# Designing a minibinder for FliW

The target is the flagellar assembly factor FliW from Paenibacillus.

Target sequence: MAFSFIRKMKFRKNRRCVALVKVETVLFGEIEIRDDQIIRFPGGIPGFEDHEKFTIIEPDPSVPFSYLQSIEDQELHFILADPFVFFKSYEFEVPRGVQEEIEIDSPEVLAIKSIVSVQDKLEEATANLLAPIVINTKKMLAKQVVLHDTVYTTKHKLFELAVSE

Starting binder, 80 residues: MSKAAKIKAVILKVKKIMKEMKKYQKENGVPSELNENGEPKLSPPLQLIVMGKLYLYIQDEPEEDRKEYKKIAFDQFEEQ

Predicted complex (target, then binder):
């Protein structure tokens, strides 16, 4: 069955997912990913310019949270949120220079994530809507983009909670 | 459904999701701290996944009710 598929497609399964990469992470221990799940950030992320290779860890793909994990540094990770789930009015235009840098050729390949900051308690988590992560999911290229002339900030609350009496 | 019955349903839903995520934690070797009884606590990255699942479960509820239901989840994490 699977080997028949591989022979017909000249190792179709192996061709599309040629290598598995072991990645050490402080949050999830050792994980194994396909090399086509590696996302490159040309020039890195602001503050981490010498780290260009990341992957997204999704413990549950249906949930609007995930983790951007450095392939190169087990301690370097960012919490990601789908900003459109939490902030219904969130909108911006991706600058043309960024679109060219990460080779976006259609809106279909575009994914947007917001970095989540946690200061003390998880219930106080905030999303950085000022500087979204823009991802070309076909080319696996990404960039953190600082928006200009916007009302968005780096600390939008994710969780509105009832006040305890 | 009464408010009290709905709150109880949310508590049970949160506990079910937490149980599912603890199973994920164990099966995938996710590092965890232990509680005072030596039992693994749900790790902070997986607590966030519980919040995501809850968010989807309650998204059609009134805003003031959603605020209360989210607080229930954080209370459950603290009670581990």
């Amino acid at each position: 069955m699977a080997f028949s598929f591989i022979r017909k497609m000249k190792f179709r399964k192996n061709r599309r997912c040629v290598a598995l990469v072991k990645v050490e992470t402080v949050l999830f221990g050792e994980i194994e990913i396909r090399d086509d799940q590696i996302i490159r950030f040309p020039g890195g992320i602001p503050g981490f310019e010498d780290h260009e290779k990341f992957t997204i860890i999704e413990p549950d793909p249906s949930v609007p949270f995930s983790y951007l994990q450095s392939i190169e540094d087990q301690e370097l990770h960012f919490i990601l949120a789908d900003p459109f789930v939490f902030f219904k009015s969130y909108e911006f235009e991706v600058p043309r220079g960024v679109q060219e840098e990460i080779e976006i050729d259609s809106p279909e390949v575009l994914a947007i994530k917001s970095i989540v900051s946690v200061q003390d308690k998880l219930e106080e988590a905030t999303a950085n809507l000022l500087a979204p992560i823009v991802i070309n999911t076909k080319k696996m290229l990404a960039k953190q983009v600082v928006l200009h002339d916007t009302v968005y900030t780096t600390k939008h609350k994710l969780f509105e909670l009832a006040v305890s009496e | 459904m009464s408010k009290a019955a709905k709150i109880k349903a949310v508590i049970l839903k949160v506990k079910k999701i937490m149980k599912e995520m603890k199973k994920y934690q164990k099966e995938n070797g996710v590092p965890s701290e232990l509680n005072e009884n030596g039992e693994p606590k749900l790790s902070p990255p997986l607590q966030l996944i519980v919040m995501g699942k809850l968010y989807l479960y309650i998204q059609d509820e009134p805003e003031e009710d959603r605020k209360e239901y989210k607080k229930i989840a954080f209370d459950q994490f603290e009670e581990q």

All structures and binding outcomes here are computed predictions, untested by experiment.

## The loop after helix 1 and the contact helices

Problem: The binder's loop residue Val30 rests against target Phe28. How would predicted binding shift with V30S?

Solution: It would likely weaken, so the starting design remains the current lead. Ser30 hydrogen-bonds to the backbone of target Leu27, but both it and binder Pro31 lose Phe28. The new bond and a few gains elsewhere apparently do not repay the lost nonpolar packing.

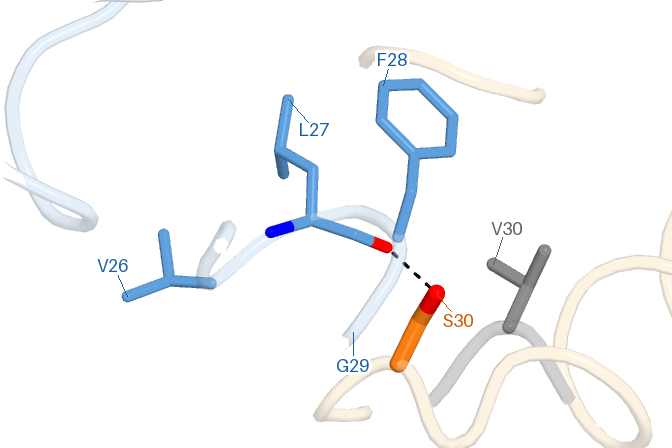
V30S near target Leu27 and Phe28, with the old side chain gray, the new one orange and target residues blue. These views use one predicted model apiece and draw its polar contacts as dashes; the text goes by what most predictions agree on, which may be fewer bonds.

Problem: Lys70, in binder helix 3, hydrogen-bonds to the backbone of target Glu160. Does K70Y raise, lower or preserve predicted binding?

Solution: It raises it, and K70Y enters the current lead. Tyr70 gives up the hydrogen bond and lies against target Phe159. Covering that hydrophobic ring is probably worth more than a bond from a flexible lysine.

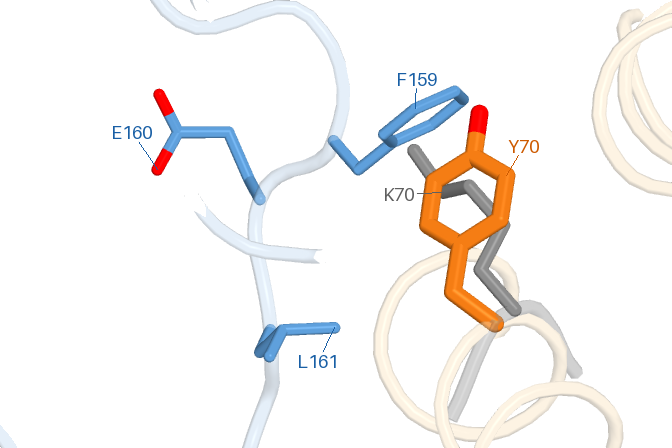
K70Y with target Phe159, Glu160 and Leu161.

Problem: Leu48, in binder helix 2, nestles among target Phe65, Tyr67 and Leu122. Is predicted binding lower or higher after L48S?

Solution: Much lower, and the mutation is dropped. Ser48 hydrogen-bonds to Tyr67 but loses the packing. A small polar side chain seems a poor filler for this greasy patch.

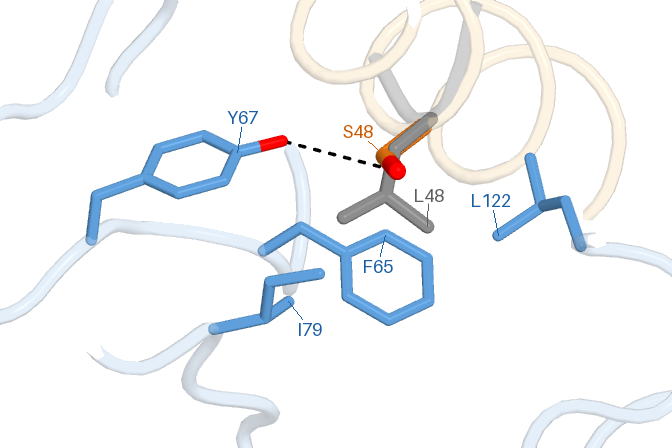
L48S with target Phe65, Tyr67 and Leu122.

Problem: Met51, in binder helix 2, leans on target Phe159. Is M51F predicted to be affinity-enhancing, affinity-reducing or neutral?

Solution: Strongly affinity-reducing, so Met51 stays. Phe51 touches both Phe159 and target Leu122, but binder Tyr24 and Leu46 lose target Pro59, and binder Pro31 loses target Gly29. The rigid ring may fit less well than pliable methionine and shift the binder.

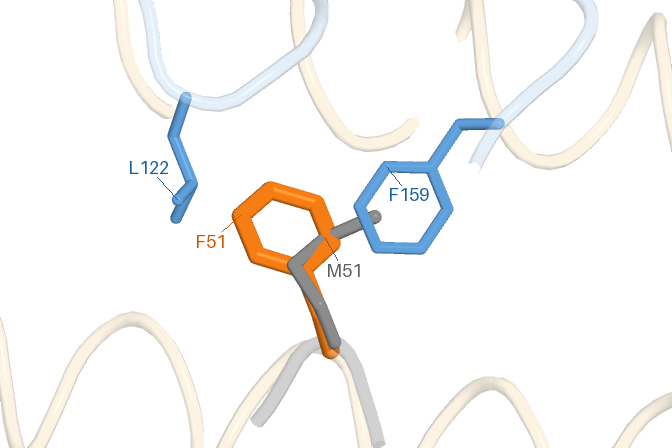
M51F with target Leu122 and Phe159.

## Helix 3 and the target's Pro59 loop

Problem: Glu68, in binder helix 3, only grazes target Ala162. Is E68M tolerated without loss of predicted affinity?

Solution: Yes, with essentially no change, and the current lead stands. Met68 also just grazes Ala162, so it probably buries little surface. Binder Tyr70 picks up target Leu161, to no evident benefit.

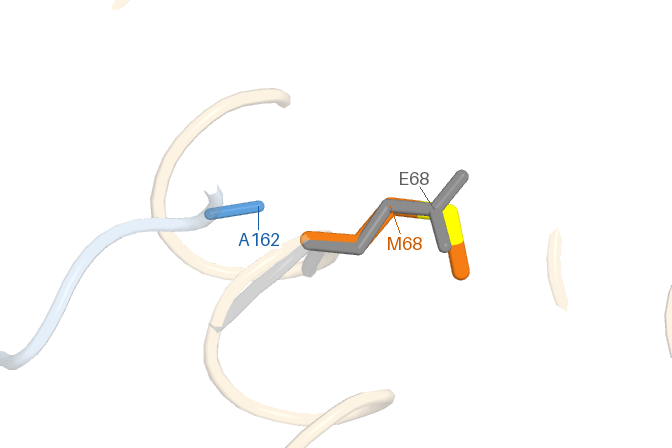
E68M beside target Ala162.

Problem: Ile49, in binder helix 2, contacts target Pro59 and Val63. How would predicted binding shift with I49N?

Solution: It would probably not shift, and Ile49 is retained. Asn49 merely brushes target Asp60 and Val63. Elsewhere, binder Gln59 hydrogen-bonds to target Lys88, binder Glu63 nears the like-charged target Glu160, and some loop contacts disappear. The packing at position 49 appears dispensable.

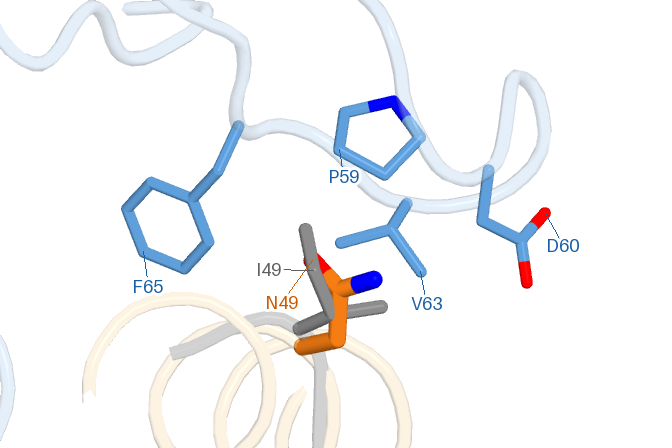
I49N with target Pro59, Asp60 and Val63.

Problem: Phe77, in binder helix 3, makes only glancing contact with target Leu122. Does F77L raise, lower or preserve predicted binding?

Solution: It raises it, and the current lead becomes K70Y+F77L. Leu77 has no lasting contact with the target, while binder Tyr70 gains target Leu161. That contact also appeared with E68M without helping, so the contacts do not explain the improvement.

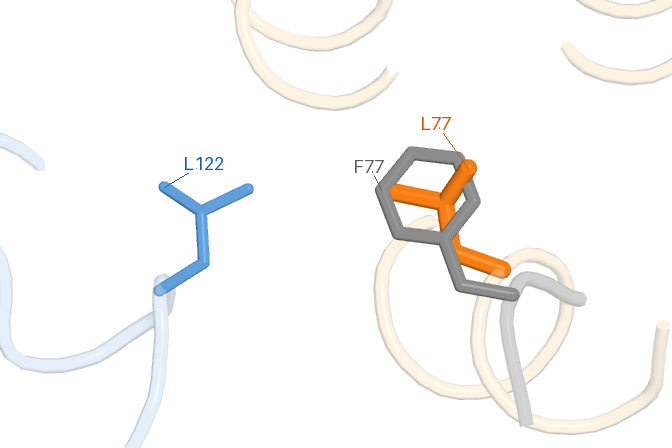
F77L near target Leu122.

Problem: Binder Tyr70 now covers target Phe159 and Leu161. Is predicted binding lower or higher after Y70I?

Solution: Neither; it is essentially the same, and Tyr70 stays. Ile70 covers the same pair, suggesting that hydrophobic bulk matters here more than a ring or hydroxyl. Binder Tyr55 meanwhile gains Phe159 and loses its hydrogen bond to target Val85.

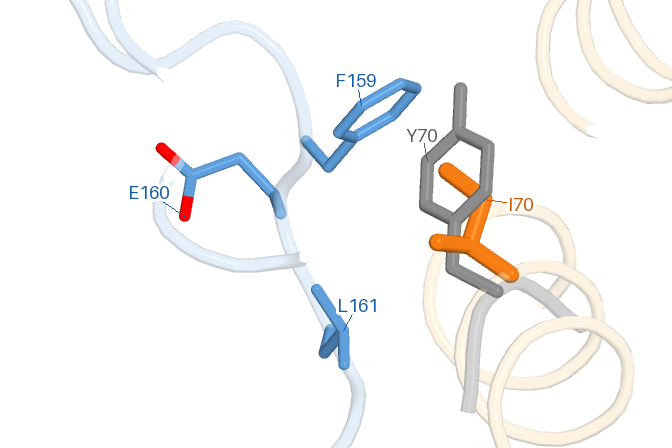
Y70I with target Phe159 and Leu161.

## The face of helix 2

Problem: Binder Leu48 still sits against target Phe65, Tyr67 and Leu122. Is L48K predicted to be affinity-enhancing, affinity-reducing or neutral?

Solution: Strongly affinity-reducing, and it is discarded. Lys48 reaches target Tyr67, Ile79 and Leu122 but, like serine, loses Phe65. Placing a charge among nonpolar side chains, with no acidic partner, is likely costly as well.

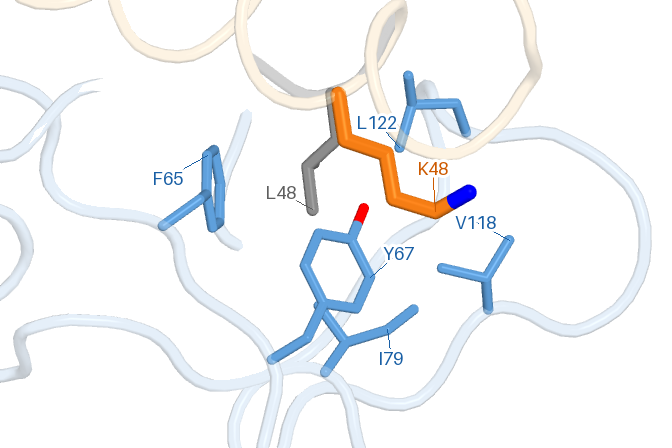
L48K with target Phe65, Tyr67, Ile79 and Leu122.

Problem: Binder Met51 rests on target Phe159. Is M51L tolerated without loss of predicted affinity?

Solution: No, predicted affinity falls, and Met51 is kept. Leu51 contacts Phe159 and target Leu122, as phenylalanine did. However, binder Lys67 loses its backbone hydrogen bond with target Ala162, and binder Tyr70 loses target Leu161. Both replacements disturb other contacts, which suggests that methionine's unbranched shape suits this space.

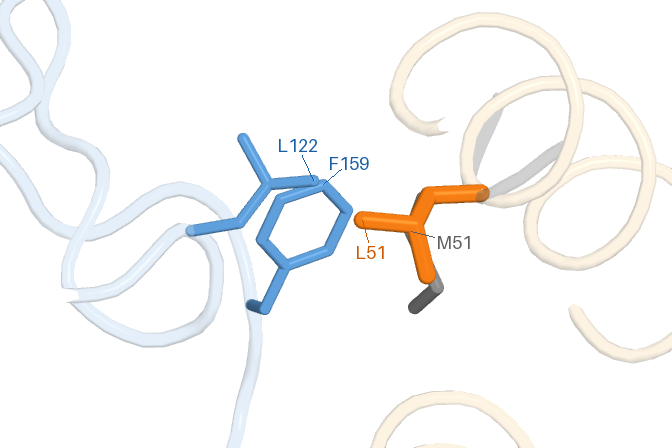
M51L with target Leu122 and Phe159.

Problem: Tyr55, in binder helix 2, lies on target Val85 and Phe86 and hydrogen-bonds to the Val85 backbone. How would predicted binding shift with Y55V?

Solution: It would probably strengthen, making K70Y+F77L+Y55V the current lead. Val55 keeps only Phe86. Binder Ile49 gains target Asp60, while binder Tyr24 leaves target Pro59, and binder Val30 and Pro31 leave target Phe28. A smaller side chain may let the helix settle better, though the contacts alone do not account for the gain.

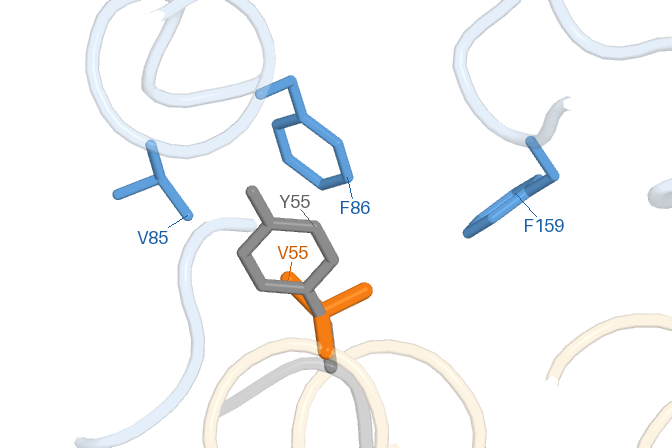
Y55V with target Val85, Phe86 and Phe159.

## Helix 3 and the loop before it

Problem: Lys71, in binder helix 3, skims target Leu161, Ala162 and Ser164. Does K71A raise, lower or preserve predicted binding?

Solution: It preserves it, leaving the current lead in place. Ala71 skims only Leu161. The lysine's faint contacts were probably contributing little.

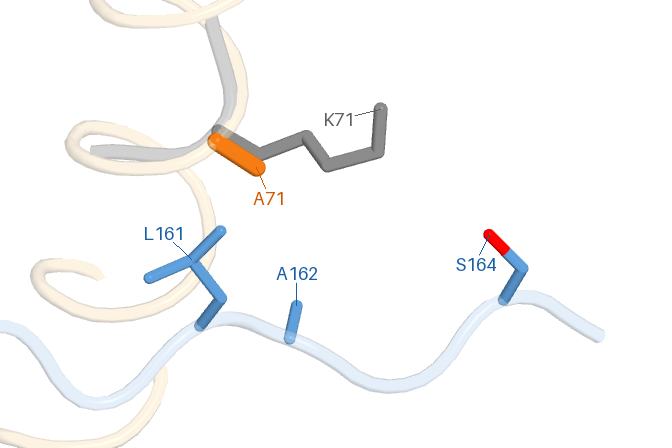
K71A with target Leu161, Ala162 and Ser164.

Problem: Glu61, in a binder loop, has no persistent contact with the target. Is predicted binding lower or higher after E61D?

Solution: Neither, and the mutation is not carried forward. Asp61 keeps the negative charge and also stays clear of the target, so the interface presumably sees little difference.

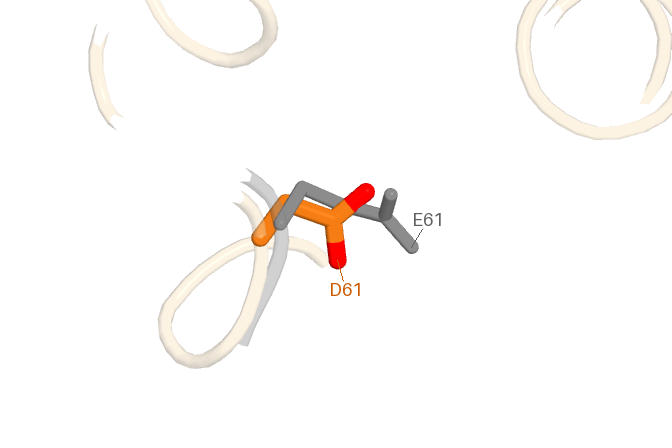
E61D, with no target residue close enough to be drawn.

Problem: Phe74, in binder helix 3, sits among target Leu122, Glu123, Phe159 and Leu161. Is F74N predicted to be affinity-enhancing, affinity-reducing or neutral?

Solution: Strongly affinity-reducing, so Phe74 stays. Asn74 touches and hydrogen-bonds to Glu123 but loses all three hydrophobic partners. That bond and the binder's regained contacts around target Phe28 apparently cannot replace a well-buried ring.

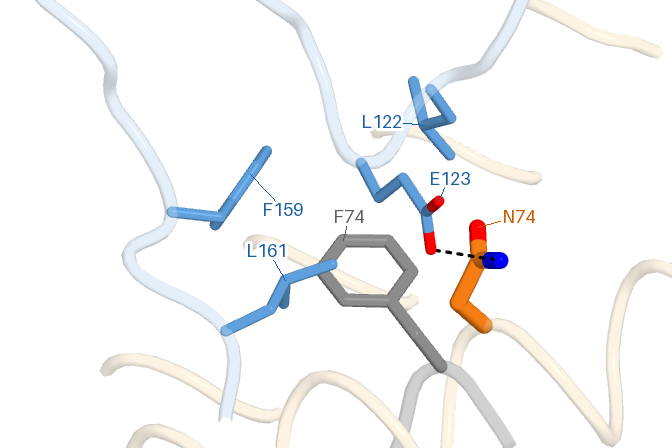
F74N with target Leu122, Glu123, Phe159 and Leu161.

Problem: The ring of binder Phe74 bridges target Leu122 and Glu123 on one side and Phe159 and Leu161 on the other. Is F74I tolerated without loss of predicted affinity?

Solution: No, predicted affinity drops sharply, and the current lead holds. Ile74 keeps Leu122 and Glu123 but misses Phe159 and Leu161, and helix 2's contacts rearrange. Being nonpolar seems insufficient here, since isoleucine, like asparagine, fails to span both sides.

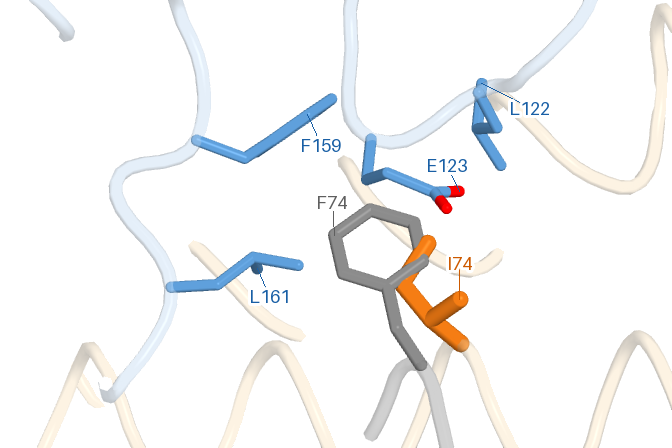
F74I with target Leu122, Glu123, Phe159 and Leu161.

Problem: Binder Glu68 remains in marginal contact with target Ala162. How would predicted binding shift with E68I?

Solution: It would probably not shift, and Glu68 is retained. Ile68 is no more engaged with Ala162 than glutamate or methionine. This position seems too peripheral for its chemistry to matter much.

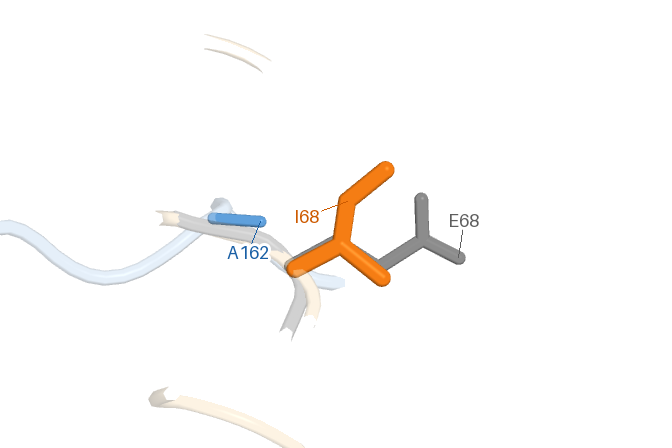
E68I beside target Ala162.

## Helices 1 and 2

Problem: Ile11, in binder helix 1, makes no sustained contact with the target. Does I11K raise, lower or preserve predicted binding?

Solution: It preserves it, and the current lead is unchanged. Lys11 does not engage the target either, which likely explains why the added charge has so little effect.

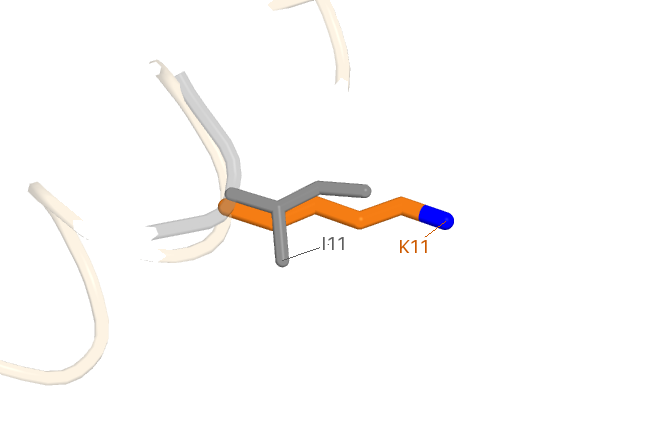
I11K, with no target residue near enough to be shown.

Problem: Binder Leu48 is set against target Phe65, Tyr67 and Leu122. Is predicted binding lower or higher after L48P?

Solution: Neither; it is about the same, so Leu48 stays. Pro48 loses Tyr67 but holds Phe65 and Leu122, and binder contacts with target Phe28 and Pro59 return. Proline often disrupts helices, yet unlike serine and lysine it keeps a nonpolar surface against Phe65, which may be the key requirement.

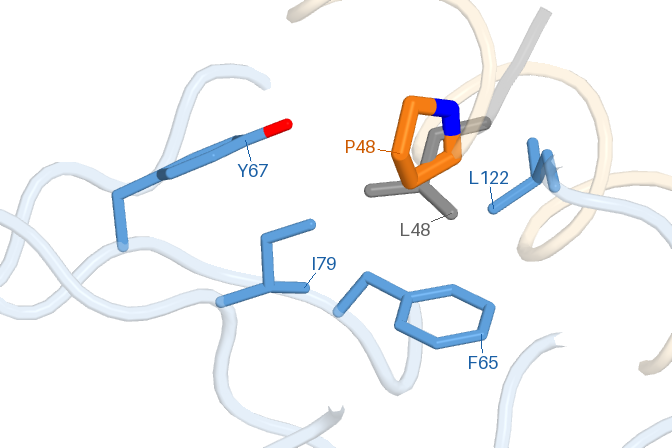
L48P with target Phe65, Tyr67 and Leu122.

## The whole interface

The best design overall is Y55V+K70Y+F77L. It is predicted to bind far better than the starting design, with a confidently modelled interface.

Final sequence: MSKAAKIKAVILKVKKIMKEMKKYQKENGVPSELNENGEPKLSPPLQLIVMGKLVLYIQDEPEEDRKEYYKIAFDQLEEQ

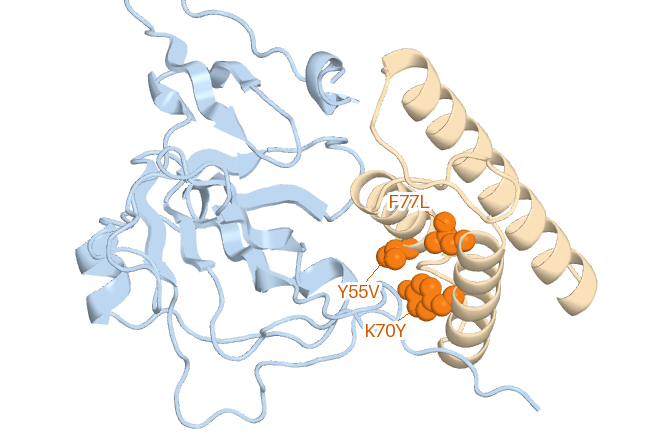
The final complex, with the target pale blue, the binder pale orange and the side chains of Y55V+K70Y+F77L as orange spheres.

The predictions favor a binder that covers the target's hydrophobic surface from Phe65 and Leu122 to Phe159 and Leu161, with binder positions 48, 51, 70 and 74 carrying the interface. Position 48 needs a nonpolar side chain against Phe65, with leucine or proline serving. Position 51 does best with methionine, position 70 with a sizeable hydrophobic residue such as tyrosine or isoleucine, and position 74 with phenylalanine.

Around these, the predictions prefer valine to tyrosine at binder position 55, against target Phe86, and leucine to phenylalanine at 77. The final model also has a salt bridge from binder Lys53 to target Asp60 and a backbone hydrogen bond from binder Lys67 to target Ala162, though neither binder residue was mutated. Binder positions 11, 49, 61, 68 and 71 tolerate the substitutions tried.

The predictions disfavor polar or charged residues at binder position 48, leucine or phenylalanine at 51, and smaller side chains at 74. They also argue against giving up nonpolar packing for a lone hydrogen bond, a trade that lowers predicted binding at positions 30, 48 and 74.